# A nanobody against a Brevundimonas nucleotidyltransferase family protein

The starting design is a nanobody with no settled position on its target, a nucleotidyltransferase family protein from Brevundimonas. Every structure and binding outcome here is computed, not measured.

Target sequence: MAATLTRPLLRDQALTRLRDLESRLRQMGIVSLFLFGSTARDEAGPDSDVDLFGDLDPERHFGFAYFGLSGEIGDLIGQKVDFMSRESLHPMLKDRIIASGVRVF

Starting nanobody: QVQLQESGGGLVQAGGSLRLSCAASGNIFSLSAMGWYRQAPGKEREFVAAINSRGRTNYADSVKGRFTISRDNAKNTVYLQMNSLKPEDTAVYYCASEYEGYWGQGTQVTVSS

Predicted complex (target, then binder):
């Protein structure tokens, strides 16, 4: 069980799984999605999260459900995911992360 | 059994600041997201801010840049620092846990113009 969850994805594998889920992820209120970090560079190790950022539907109020998005996306793609809204990106790193992000949709 | 106790509300002039506190009893605090909702008279309760067990935060658009949520796990306490207060921030503020059924009794914040 745990060994399956530690297998890293290649960038293109992650993009393919996430793009196949676009309508499901939009239904969850995610209106744009970007891959970044080690997975986007094909440098992911066994313990790497799949790092994502995106924009959320401004008409939706996520409340506590916001914190569940990482787990839900992770369950859908079979990997540990770290999702943050664009506005939640660390201020010192935000511009670099946005510039290096690979658009999923 | 988890109990949530809010404090720190009061009357303040527009542009002023208040710091709300929420003390939690029990061990649910360290394992759950905590947050604040508010309810003005005659309106639905609305989300204000939340902070998860790892310290990540989420804010309603109406308070971003003005309010800061933080937590002190050693004291089982979550805080809401409210700056640049506006009359439309007037409401009863409730501390909440992400688990259903855990709400505080509320603390009144009144912002006068």
């Amino acid at each position: 069980m745990a060994a399956t969850l530690t297998r890293p994805l290649l960038r293109d594998q992650a993009l393919t799984r996430l793009r196949d889920l676009e309508s499901r992820l939009r239904q969850m209120g995610i209106v744009s999605l970007f891959l970044f970090g080690s997975t986007a560079r094909d440098e992911a190790g066994p313990d790497s999260d799949v790092d994502l950022f995106g924009d959320l539907d401004p008409e939706r109020h996520f409340g506590f459900a916001y914190f569940g998005l990482s787990g839900e996306i992770g369950d859908l793609i079979g990997q540990k995911v770290d999702f943050m809204s664009r506005e939640s990106l660390h201020p010192m790193l935000k511009d670099r992360i946005i510039a290096s992000g690979v658009r999923v949709f | 059994q988890v109990q949530l106790q809010e404090s720190g509300g009061g009357l303040v002039q527009a542009g002023g600041s208040l710091r709300l506190s929420c003390a939690a009893s029990g061990n649910i605090f360290s394992l759950s997201a905590m947050g604040w909702y508010r309810q003005a008279p005659g309106k639905e309760r609305e989300f204000v801010a939340a902070i998860n067990s790892r310290g990540r935060t989420n804010y309603a658009d109406s308070v971003k840049g003005r309010f800061t949520i933080s937590r002190d796990n050693a004291k089982n306490t979550v805080y809401l620092q409210m700056n640049s207060l506006k009359p439309e921030d007037t409401a009863v503020y409730y501390c909440a846990s992400e688990y259903e059924g855990y709400w505080g009794q509320g603390t009144q914040v009144t912002v006068s113009s």

Residues are numbered sequentially along each chain, not by an antibody scheme. In each round, a script makes one or more substitutions in the best design so far, and the variant is compared with that design.

## The middle of CDR2

Does N52W give the binder better affinity than the starting design has? No, predicted affinity is poorer. Neither version settles on the target, so there are no dependable contacts to explain why. N52 stays.

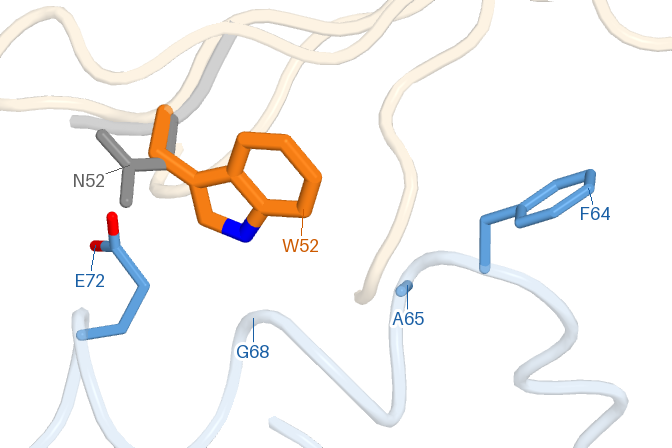
N52W near target F64, A65, G68 and E72, with the old binder laid onto the new pose, the old side chain gray, the new one orange and target residues blue. Here and below, any dashes link polar atoms that lie close in one sampled model; some don't hold up in repeat predictions, and the text doesn't count them.

Is the R56E variant a weaker or stronger partner? Apparently neither, going by the prediction. Reversing this CDR2 charge leaves the binder's placement as uncertain as before, and R56 is retained.

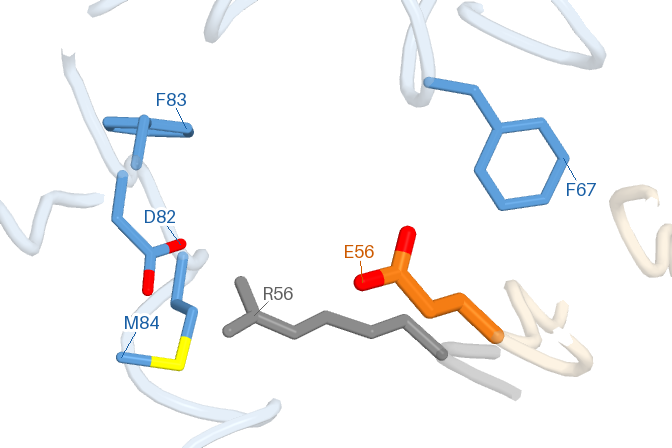
R56E with target F67, D82, F83 and M84.

Is T57W affinity-enhancing, affinity-reducing or neutral? It is predicted to be enhancing. The binder now takes up a defined pose, with W57 resting against the target's helical S88. The broad indole ring probably supplies a packing surface that threonine is too small to offer. This variant becomes the best design so far.

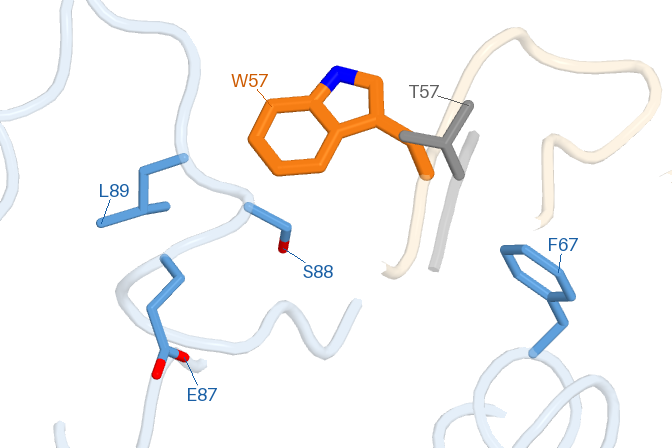
T57W with target F67, E87, S88 and L89.

Would an R56D variant outcompete that design? Plausibly not; they look evenly matched in the model. R56 forms a salt bridge with target D82 and lies against target M84, while the shorter aspartate only grazes target F67. However, the binder's R54 picks up a salt bridge to D82, which may offset the loss. R56 remains.

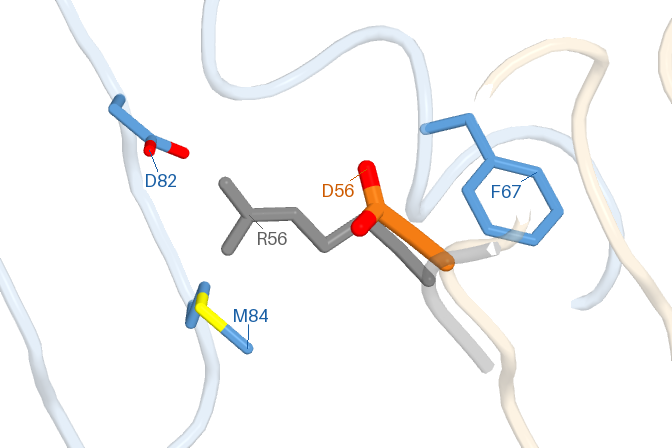
R56D with target F67, D82 and M84.

## Around the target's F64 and F67

If we swap in G35N, does the binder hold on any differently? Yes, it is predicted to lose much of its hold. G35, in CDR1, just brushes target F64, and with asparagine there the pose becomes uncertain. Glycine's lack of a side chain may be what leaves room for the ring, and it stays.

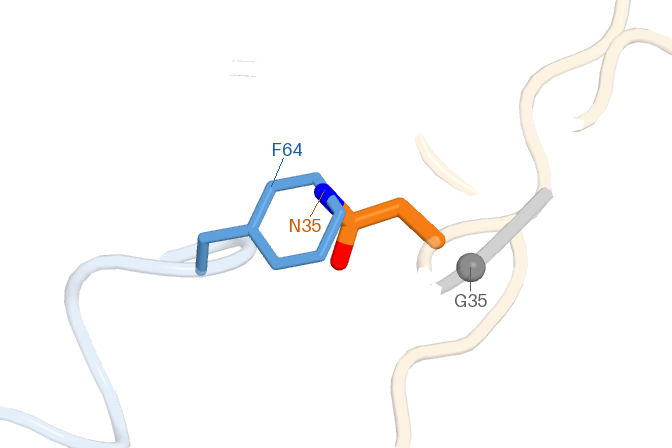
G35N near target F64, with the variant laid onto the earlier design's pose.

Does E98V improve affinity? No, computed affinity is far poorer. E98, in CDR3, packs against target F64, whereas the valine variant has no reliable placement. Glutamate can lay its methylene groups against a ring while keeping its charge in water, and short, branched valine may lack that reach. E98 is kept.

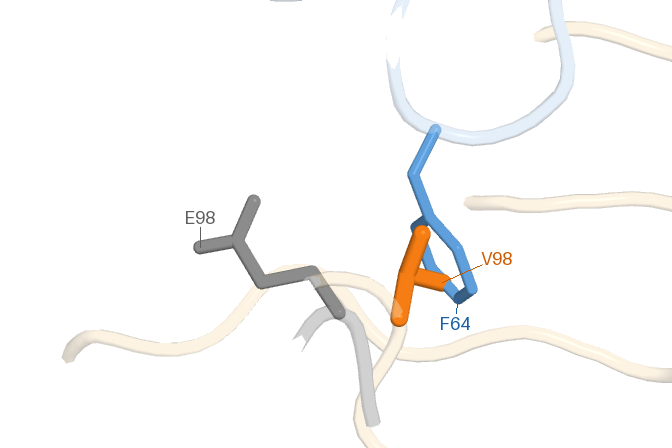
E98V near target F64, with the variant laid onto the earlier design's pose.

Do A50M and I51M together make a weaker or stronger partner? Much weaker, it appears from the model. In CDR2, A50 sits against target F64 and F67, while I51 only skims F67. With two methionines, the defined pose disappears. Crowding is a reasonable guess, but this round cannot separate the substitutions, and neither is adopted.

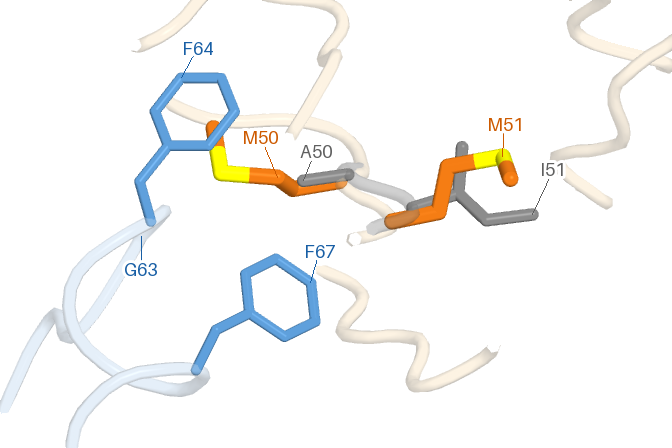
A50M and I51M near target G63, F64 and F67, with the variant laid onto the earlier design's pose.

## CDR2 and the neighboring loops

Does W57H enhance affinity, reduce it or leave it alone? It reduces predicted affinity. Tryptophan's packing on target S88 gives way to glancing contacts with target Y66, F67 and S88. Since threonine also fares worse, a large ring seems to matter here. W57 stays.

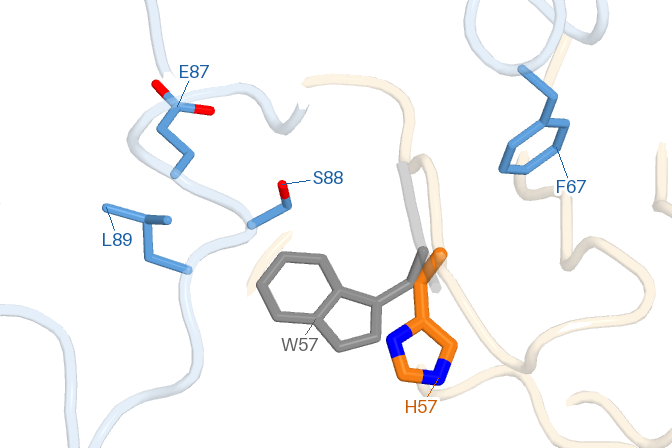
W57H with target F67, E87, S88 and L89.

Would a variant with M34R, R56S and E98D outcompete the best design so far? No, it would be expected to lose. Originally, M34 in CDR1 lightly touches target F64, E98 packs on that ring, and R56 meets target D82 and M84. The variant has no dependable pose. Adding a charge at 34 or shortening either of the other side chains could be responsible, and all three substitutions are dropped.

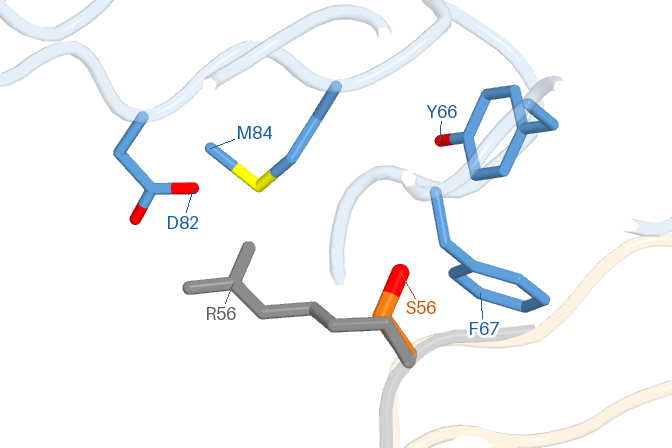
R56S with target Y66, F67, D82 and M84.

If we swap in N52T and N58Q, does the binder's grip change? Yes, the modelled grip is far weaker. N52 leans on target F67, while N58 packs on target Y66 and hydrogen-bonds to the backbone of target G63. The variant no longer settles into place. A branch at 52 or extra length at 58 might spoil a close fit, though neither is tested alone. Both asparagines remain.

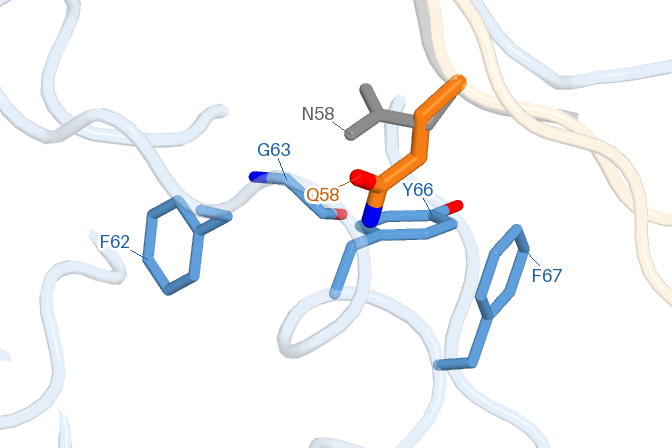
N58Q near target F62, G63, Y66 and F67, with the variant laid onto the earlier design's pose.

Does A50M by itself give better affinity? No, the prediction is far poorer. Replacing the methyl group that meets target F64 and F67 is enough to unsettle the pose, so the earlier double methionine result needs no contribution from I51M. Methionine is hydrophobic but probably too long for this space. A50 is kept.

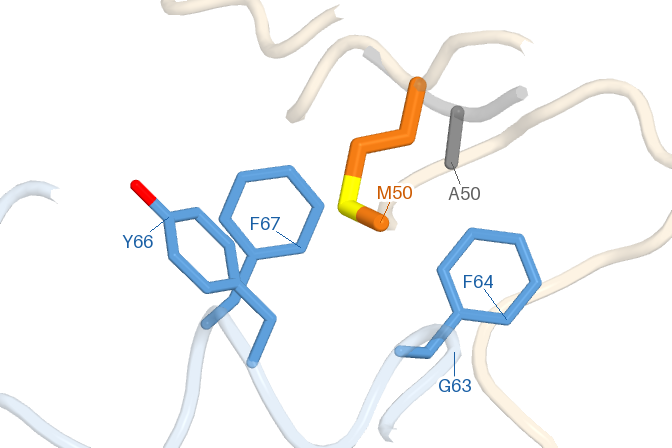
A50M with target G63, F64, Y66 and F67.

Is a variant with I51N and N58I a weaker or stronger partner? Stronger, the model suggests. Position 51 still only skims target F67. Position 58 gives up its hydrogen bond to target G63, but isoleucine packs against both Y66 and F67, a natural match for a nonpolar side chain.

Elsewhere, the binder's framework F47 gains packing on target F64 and its R56 on target F67, while its D61 no longer sits close to the like-charged target E87. Any of these changes may contribute, so neither substitution gets sole credit. Both carry forward.

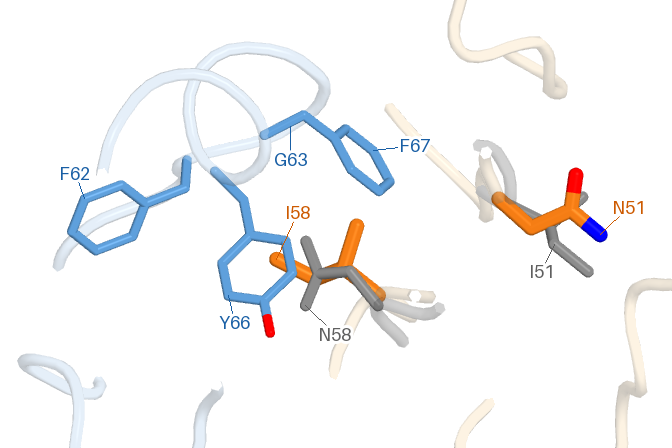
N58I and I51N with target F62, G63, Y66 and F67.

In this new background, is R56D enhancing, reducing or neutral? It is affinity-enhancing in the prediction. The salt bridge to target D82 goes, but aspartate keeps the packing on target F67 and M84, adds packing on Y66, and hydrogen-bonds to Y66 and S88. Its carboxylate is well suited to those two hydroxyl-bearing residues. The same substitution was neutral earlier, so the changes at 51 and 58 may have positioned the loop for a short side chain. D56 joins the best design so far.

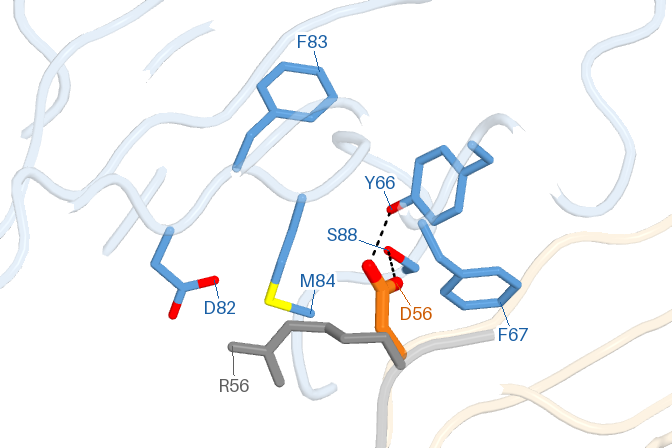
R56D with target Y66, F67, D82, F83, M84 and S88.

## The face formed by the CDRs

Would a G35S variant outcompete that design? No, it is predicted to lose by a wide margin. Glycine's light touch on target F64 gives way to an uncertain pose, as it did with asparagine. That even serine has this effect suggests there is very little room, and G35 stays.

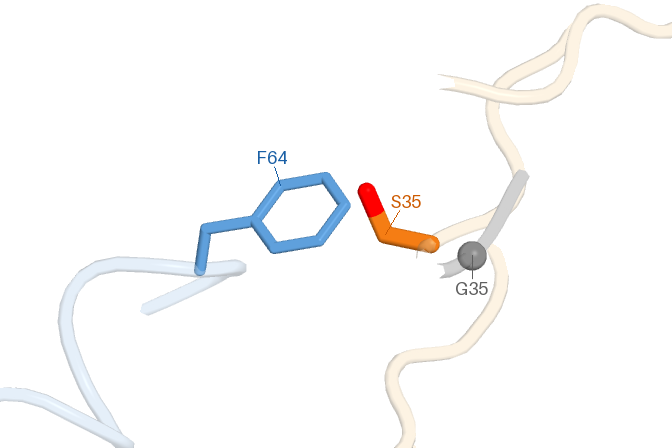
G35S near target F64, with the variant laid onto the earlier design's pose.

If we swap in A33L, A96P and S97Y, does the binder hold on differently? Yes, its predicted hold is much worse. A33 in CDR1 packs on target F64 and F67, while in CDR3, A96 packs on F64 and S97 grazes it. The variant has no clear placement. Added bulk could crowd the rings, or proline could distort the backbone, but the effects cannot be separated. None is kept.

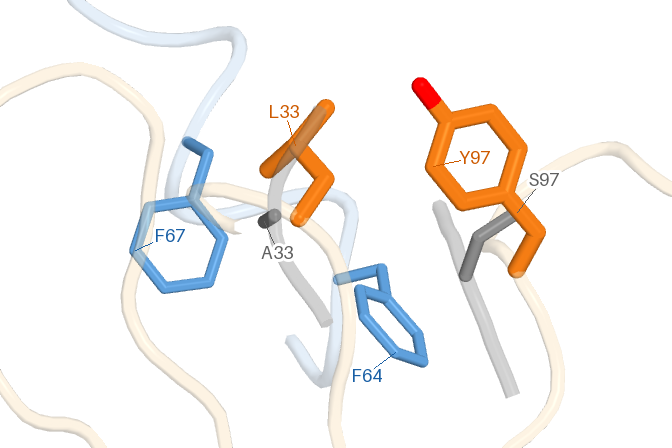
A33L and S97Y near target F64 and F67, with the variant laid onto the earlier design's pose.

Do S30R, D56N and S97T give better affinity? Yes, predicted affinity is better. Position 30 in CDR1 makes no lasting target contact either way, and T97 grazes target F64 as serine did. N56 preserves aspartate's packing and its hydrogen bonds to target Y66 and S88, and adds one to the backbone of target F83. The binder's W57 also gains a backbone hydrogen bond to S88.

Unlike aspartate, asparagine can donate hydrogen bonds as well as accept them, which could suit the strand carrying F83. That is an inference, since the three substitutions arrive together. All carry forward.

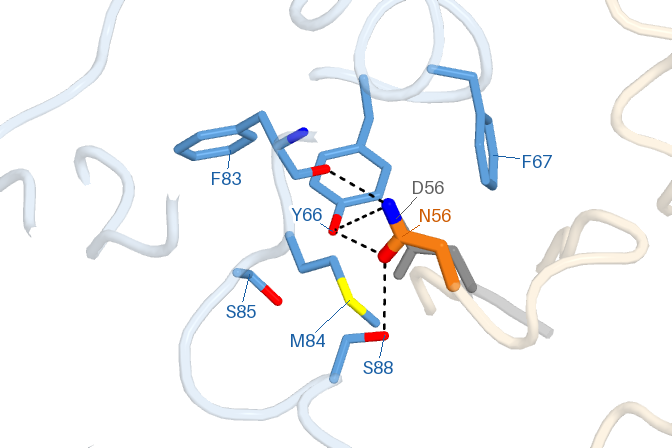
D56N with target Y66, F67, F83, M84, S85 and S88.

Is the I58P variant a weaker or stronger partner? Far weaker, according to the model. Isoleucine packs against target Y66 and F67, while proline leaves the binder without a settled pose. Proline has less reach, constrains the backbone and lacks an amide hydrogen, any of which could disturb this end of CDR2. I58 remains.

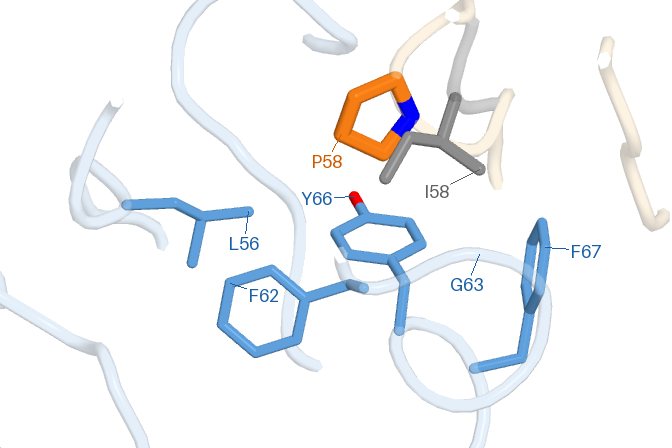
I58P near target L56, F62, G63, Y66 and F67, with the variant laid onto the earlier design's pose.

## What this target wants from a binder

The best design overall carries S30R, I51N, R56N, T57W, N58I and S97T. It has a confidently modelled interface and is predicted to bind far better than the start.

Final nanobody: QVQLQESGGGLVQAGGSLRLSCAASGNIFRLSAMGWYRQAPGKEREFVAANNSRGNWIYADSVKGRFTISRDNAKNTVYLQMNSLKPEDTAVYYCATEYEGYWGQGTQVTVSS

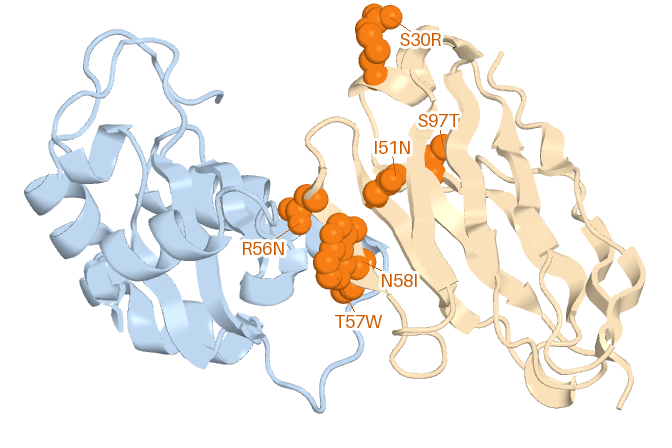
The whole final complex, with the target pale blue, the binder pale orange and side chains that differ from the start shown as orange spheres.

The predictions favor a binder that makes room for the target's helical F64 and F67. The binder's A33 and A50 meet both rings, while Y37, F47, A96 and E98 pack around F64, and N52 rests on F67. Glycine is preferred at 35, alanine at 50 and glutamate at 98.

In CDR2, they favor a large aromatic at 57, against target E87 and S88. With N51 and a nonpolar I58 beside target Y66 and F67, position 56 suits a short polar side chain that hydrogen-bonds to Y66 and S88, and asparagine also reaches the F83 backbone. Salt bridges from binder R54 to target D49 and from binder K64 to target E87 complete the modelled interface, though neither binder position is varied.

The predictions argue against adding a side chain at 35, a long one at 50, a smaller ring at 57, proline at 58 or valine at 98. Hydrophobic bulk alone is not enough on this aromatic patch, where leaving space appears to matter as much as making contact.